The target is the RNA-binding protein KhpA: MKELLETMITPLIKYPEYLNIDVKEEPDKAVYHVIVHQDDVGRVIGKNGRVAKSIRTVVYAANRDKTRKVYVDIM

The starting nanobody, numbered sequentially along its chain: QLQLVESGGGLVQAGGSMRLSCAASGSDGEAVMGWHRQAPGKQRELVAAIFGDLTAYDDSVKGRFTISRDNTKNTVYLQMNSLKVEDTAVYYCARYSLEGNVVNYYWGQGTQVTVSS

The predicted pose of the binder on its target:
Amino acid sequence: MKELLETMITPLIKYPEYLNIDVKEEPDKAVYHVIVHQDDVGRVIGKNGRVAKSIRTVVYAANRDKTRKVYVDIM
Amino acid sequence: QLQLVESGGGLVQAGGSMRLSCAASGSDGEAVMGWHRQAPGKQRELVAAIFGDLTAYDDSVKGRFTISRDNTKNTVYLQMNSLKVEDTAVYYCARYSLEGNVVNYYWGQGTQVTVSS
Repeated sequence: MKELLETMITPLIKYPEYLNIDVKEEPDKAVYHVIVHQDDVGRVIGKNGRVAKSIRTVVYAANRDKTRKVYVDIM
Repeated sequence: QLQLVESGGGLVQAGGSMRLSCAASGSDGEAVMGWHRQAPGKQRELVAAIFGDLTAYDDSVKGRFTISRDNTKNTVYLQMNSLKVEDTAVYYCARYSLEGNVVNYYWGQGTQVTVSS
């Protein structure tokens, strides 16, 4: 999952060296905290949140364990 | 109204190549789309997705498979190279929609890919 997020986000950003994905896993959920350079936040979110919604769509579709909720938080 | 029609599956020897197609009648070109596969006894799993000019791949196929889209034909392709026996599965085209944090799937009927050693 973390590698999937890196694959999707890296082409969007100018400063890939600032990309950090921190994952908090619990028995019933996983939260992926995506941190990018402040100048890249707009590229990852996109107009009206469209890019972020697409990223979440793919991640949620990739989640094999449907009993665990997956959340993507973009900072 | 939305209809997803997969084609291109079949039997291929290990090391071979195959191209799957998914014609998405009634869909728009902005939709997030992808390919999933289901091997016998396994859950249906994401293989690749495409959204705009961006793509995502499962680690098991990265470097071997390429997803692409022809927006003028509303068709999504999966080029599969260096096929392995473990790639044997039914491959499903999917269109996604997201409501809150719940993904809704529109599935095609699936196409069998069998890789023989």

None of these binders was made or tested; every structure and outcome is a prediction.

The first variant combined Y57->M, in the binder's CDR2, with N101->E, in CDR3. Y57 had grazed target L4, and N101 had rested on target Y60. With both substitutions, predicted binding went up, and this became the parent for further changes. M57 brushed target L4 and T7, E101 lay against target Y71, and binder F51 picked up target I55. Neither substitution could be credited alone.

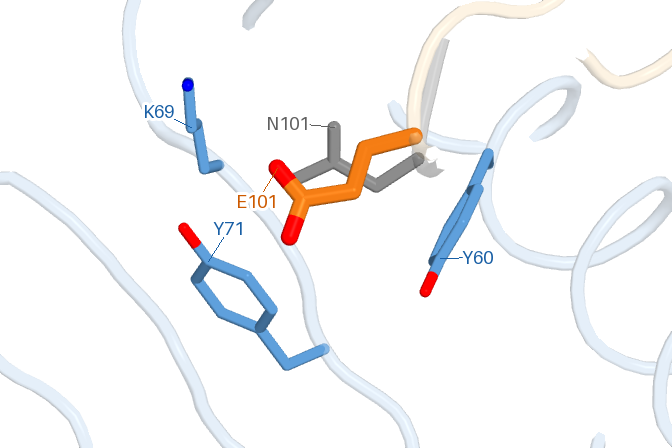
N101->E near target Y60, K69 and Y71, with the old side chain gray, the new one orange and target residues blue. These views use one predicted model apiece and draw its polar contacts as dashes; some don't hold up in repeat predictions, and the text doesn't count them.

E30->D shortened a CDR1 side chain that had no steady partner. In summary, the prediction was a neutral change, so the parent stayed. D30 met target R50 and formed a salt bridge, but such pairs often gain little when water competes for the charges.

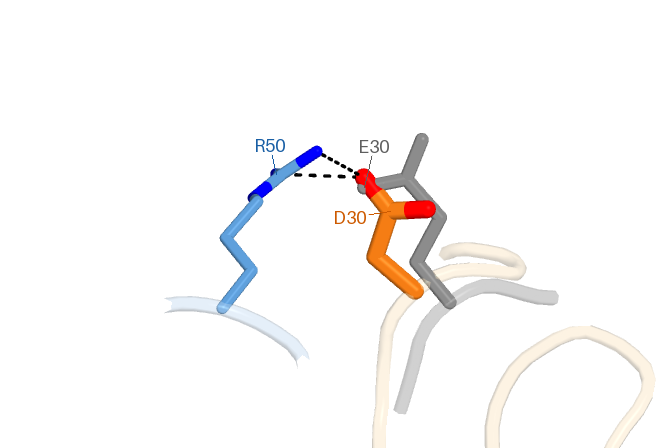
E30->D beside target R50.

Next came F51->V and L54->Y in CDR2. F51 had covered target M8, S54, I55 and V58, while L54 touched target L12. The complex was expected to form far less readily. No reliable pose emerged; shrinking one side chain while enlarging its neighbor may have spoiled the fit to this largely hydrophobic helical surface.

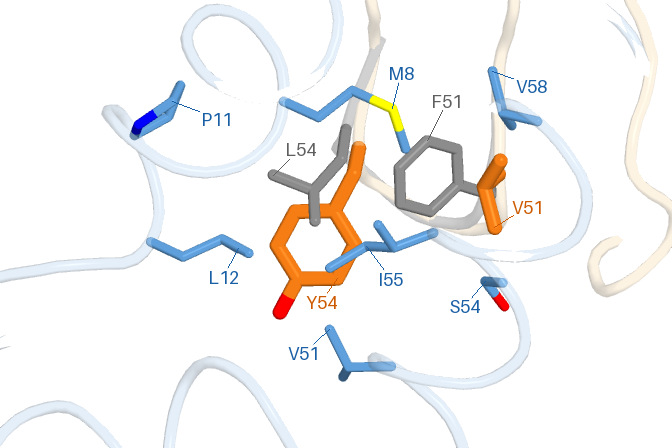
F51->V and L54->Y near target M8, L12, S54, I55 and V58.

L54->I, alone, moved the branch point of the side chain touching target L12. Against the parent, its predicted binding was judged far better, and it was carried forward. I54 reached target M8 and P11 as well as L12. Since the two isomers are similarly hydrophobic, shape was the likely reason.

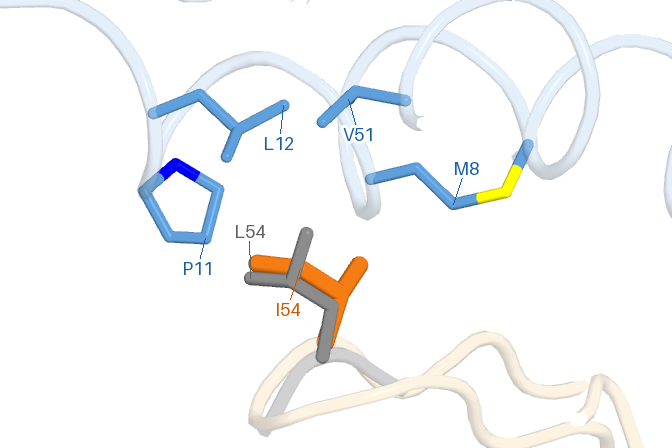
L54->I among target M8, P11, L12 and V51.

Y96->L and E101->G changed two CDR3 residues, the first lying on target T57 and A61, the second on target Y71. Modelled binding fell sharply, and the pair was dropped. There was no dependable pose to interpret, though a smaller side chain and a flexible glycine together might have loosened the loop.

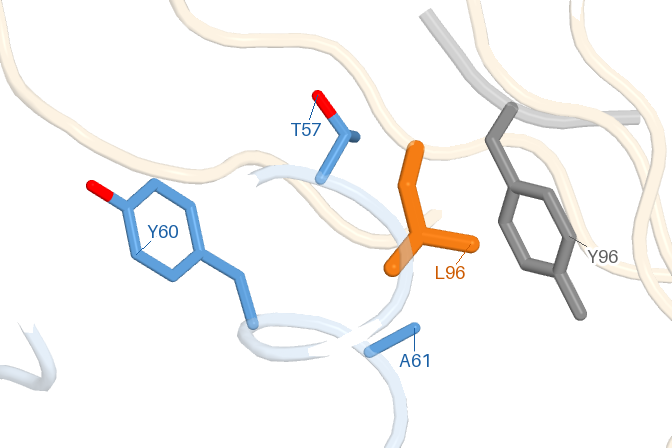
Y96->L near target T57, Y60 and A61.

E30->D was then tried on the I54 parent, where E30 still lacked a steady contact. The computed result was neutral, and E30 stayed. D30 again bridged to target R50, apparently to little benefit.

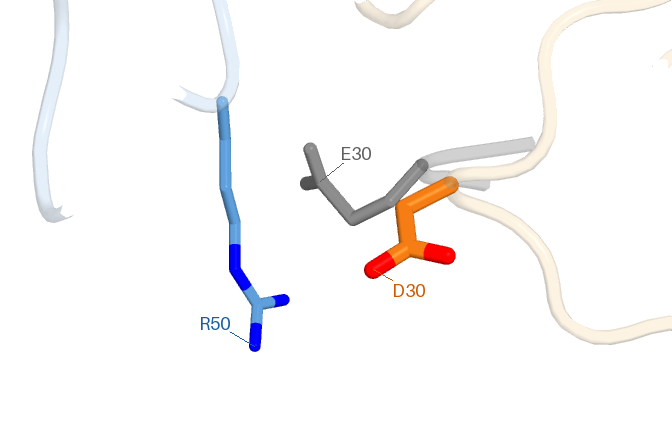
E30->D and target R50.

Another variant paired Y96->L with E101->D, altering the residues on target T57 and A61 and on target Y71. Its complex was predicted to form much less readily. L96 kept only T57, D101 had no lasting partner, and binder L98 lost target T57. That suggested a weaker hold by CDR3, without showing which substitution was responsible.

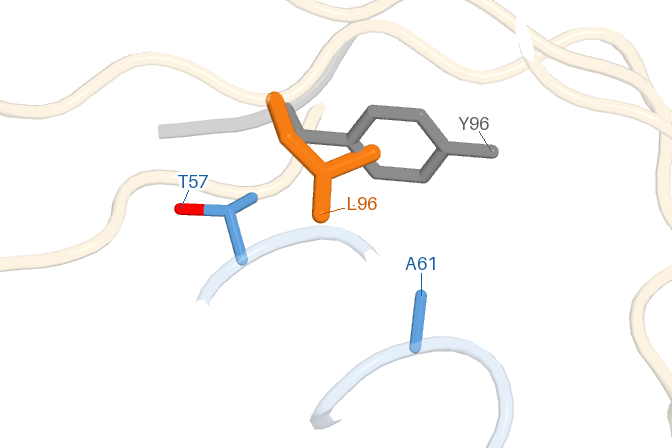
Y96->L beside target T57 and A61.

F51->Y added a hydroxyl to the ring on target M8, S54, I55 and V58, while I54->L changed the residue on target M8, P11 and L12. Predicted binding was judged worse than the parent's. Y51 now touched target R50 and S54, L54 touched target M8 and I55, and binder A56 lost target L4. The hydroxyl may have drawn the ring off the hydrophobic patch, although giving up isoleucine could by itself explain a loss.

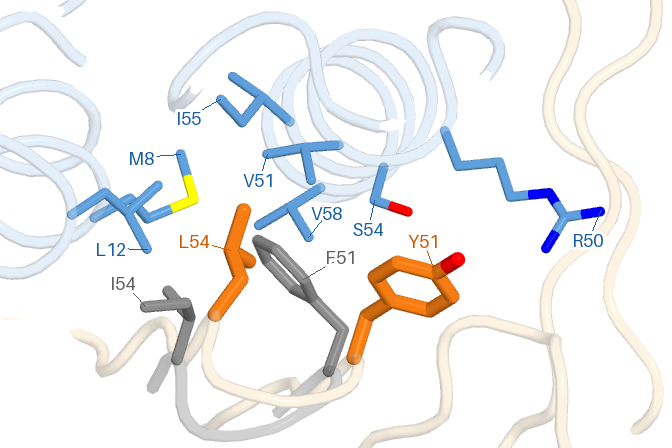
F51->Y and I54->L near target M8, L12, R50, S54 and I55.

V32->Y in CDR1 and Y96->W enlarged two residues that shared target T57, with V32 also touching target S54 and Y96 target A61. Predicted binding went down steeply. The binder could not be placed with confidence, perhaps because two larger rings crowded the same stretch of helix.

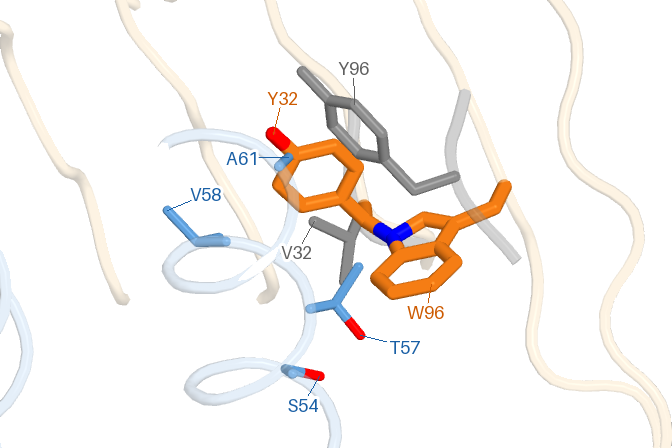
V32->Y and Y96->W laid onto the parent's pose, near target S54, T57, V58 and A61.

Y96->D, alone, replaced the ring on target T57 and A61 with a short acid. The prediction was a major setback, with no trustworthy pose. Aspartate probably offered too little nonpolar surface, and its charge would be costly to bury.

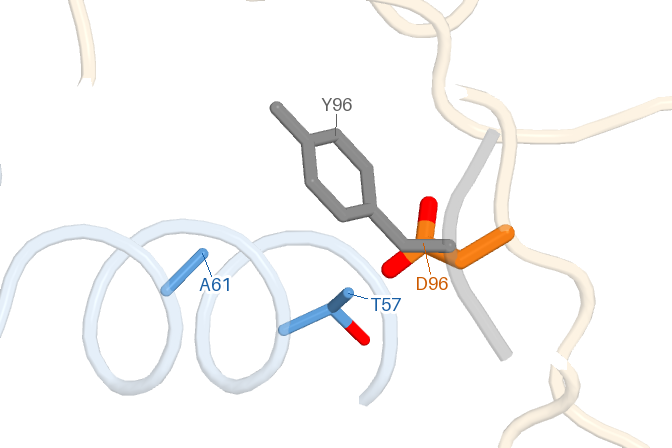
Y96->D laid onto the parent's pose, beside target T57 and A61.

V32->S and F51->M came together. V32 had sat on target S54 and T57, and F51 on target M8, S54, I55 and V58. The complex was expected to form far less readily. S32 held no steady contact, M51 missed I55, and binder A56 lost target L4, although binder I54 gained target V51. A small polar group and a flexible chain plausibly covered the surface less well than valine and a rigid ring.

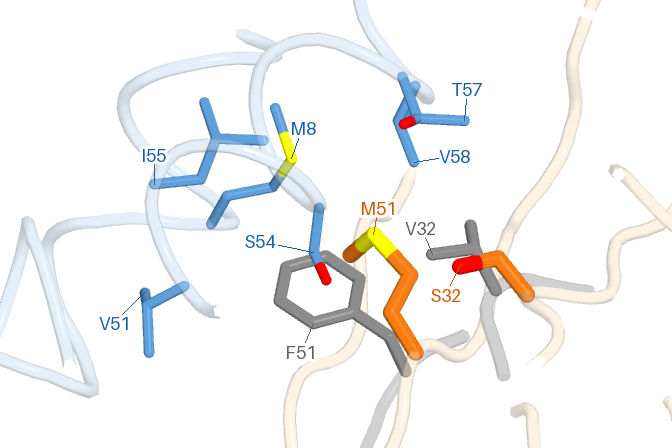
V32->S and F51->M near target M8, S54, I55, T57 and V58.

I54->L and E101->N restored two starting residues, where I54 had touched target M8, P11 and L12, and E101 target Y71. Modelled binding was judged far worse. L54 retained only L12, N101 returned to target Y60, and binder A56 lost target L4. New contacts from binder L46 to target L4, and from binder V103 and Y105 to target A61, did not compensate. The result fitted the earlier preference for isoleucine, though N101 may have contributed.

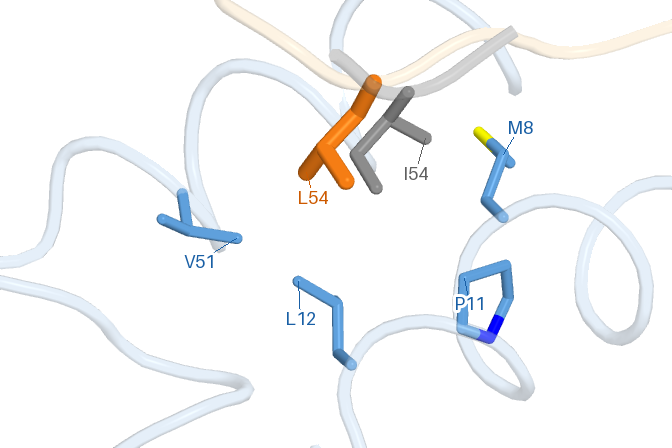
I54->L among target M8, P11, L12 and V51.

D28->I changed a CDR1 residue with no steady target contact, alongside Y96->L at the position on target T57 and A61. Predicted binding rose, and this variant became the parent. I28 still had no stable partner and L96 kept only T57, while binder L46 and V103 gained target A61. Tyrosine was therefore not essential at 96, but the contacts did not clearly explain why leucine fared better in this company.

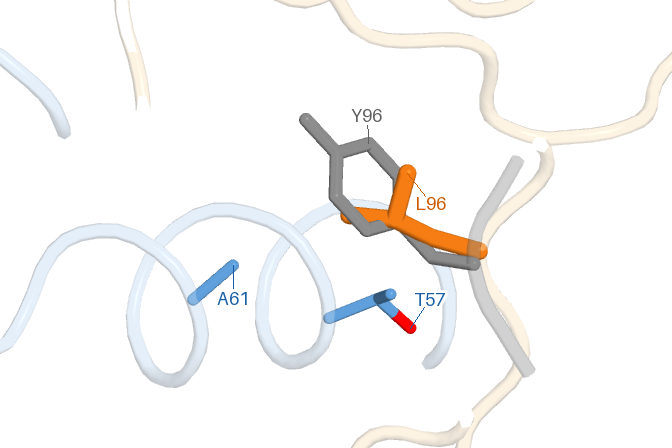
Y96->L with target T57 and A61.

E30->D returned in a parent where E30 already formed a salt bridge with target R50. The predicted change was neutral and was not kept. D30 made the same bridge, so either length of acid seemed adequate.

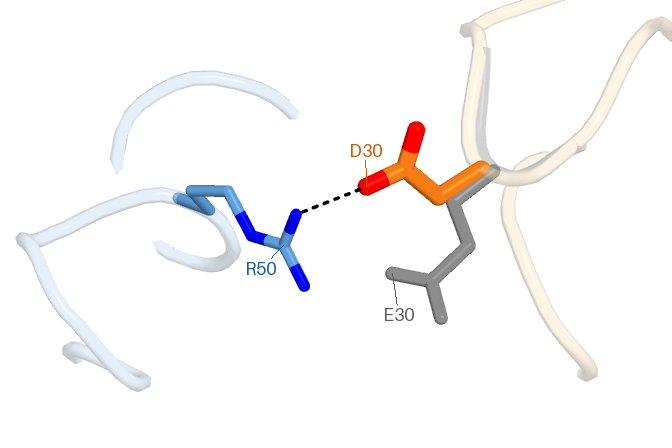
E30->D next to target R50.

I54->M and M57->W altered CDR2, where I54 had lain across target M8, P11 and L12 and M57 had grazed target L4. The complex was predicted to form much less readily. M54 held only L12, and W57 settled on target T7. The narrower contact at 54 recalled leucine, but the bulky tryptophan could also have been responsible.

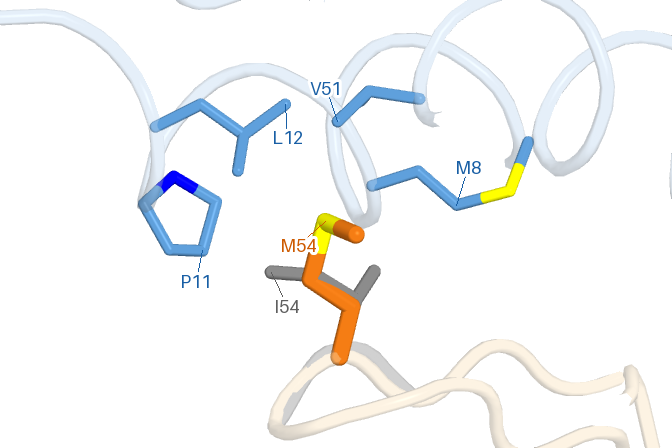
I54->M among target M8, P11, L12 and V51.

E101->D, alone, shortened the residue on target Y71. Its predicted binding was judged equivalent, and E101 stayed. D101 formed a salt bridge with target K69, perhaps an even trade. Notice that this variant differed from the earlier, much poorer Y96->L and E101->D variant only by D28->I. That pointed to a benefit from I28, possibly through the shape of CDR1, since no direct contact accounted for it.

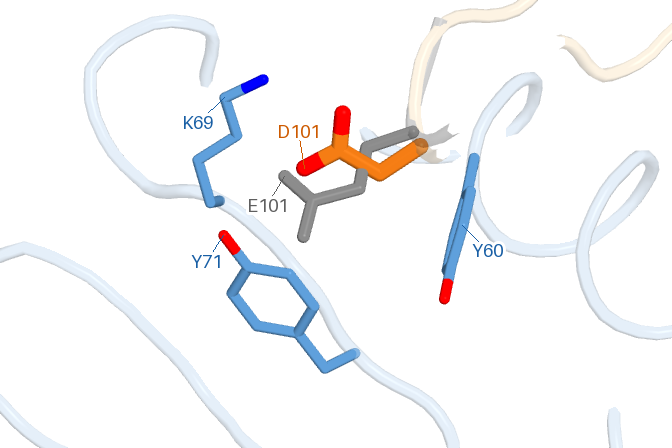
E101->D near target Y60, K69 and Y71.

T55->K in CDR2 was paired with V103->A in CDR3. T55 had skimmed target T7 and M8, and V103 had rested on target Y60 and A61. The computed outcome was a large setback, without a convincing pose. A long charged chain beside the hydrophobic patch, the loss of valine's bulk, or both could have been the cause.

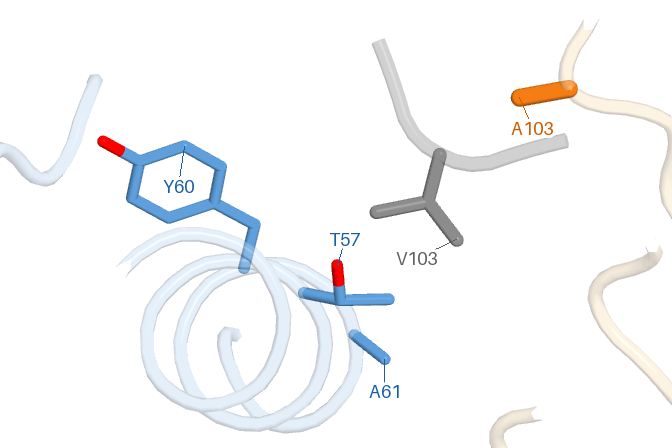
V103->A laid onto the parent's pose, near target T57, Y60 and A61.

The best design overall carried D28->I, L54->I, Y57->M, Y96->L and N101->E. It was predicted to bind far better than the start, with a confidently modelled interface.

Its sequence: QLQLVESGGGLVQAGGSMRLSCAASGSIGEAVMGWHRQAPGKQRELVAAIFGDITAMDDSVKGRFTISRDNTKNTVYLQMNSLKVEDTAVYYCARLSLEGEVVNYYWGQGTQVTVSS

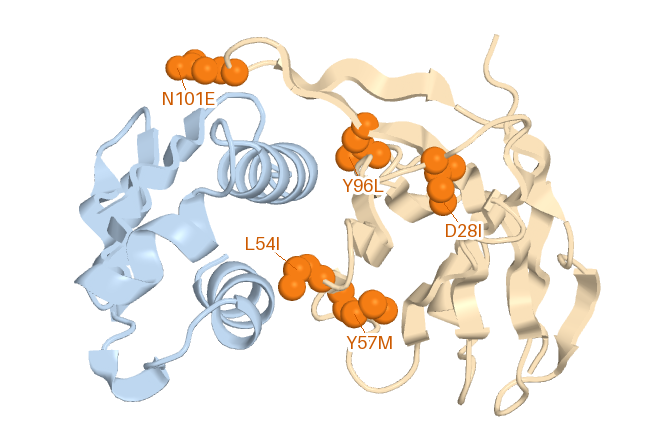
The final complex, with the target pale blue, the binder pale orange and the side chains that differ from the start as orange spheres.

So what does KhpA want from a binder? The predictions favored closely fitted hydrophobic side chains against its helices. The clearest case was isoleucine at binder position 54, spanning target M8, P11 and L12. They also favored keeping binder F51 on target M8, S54, I55 and V58, V32 on target S54 and T57, and V103 on target Y60 and A61, although those three were only changed alongside other residues. Binder position 96 suited tyrosine, or leucine when I28 was present.

Acids at binder positions 30 and 101, near target R50 and target K69 or Y71, could be either glutamate or aspartate in the best design. The predictions argued against aspartate at binder position 96 and leucine at 54 and, less certainly, against the paired changes that shrank, enlarged or added polarity to the central hydrophobic contacts.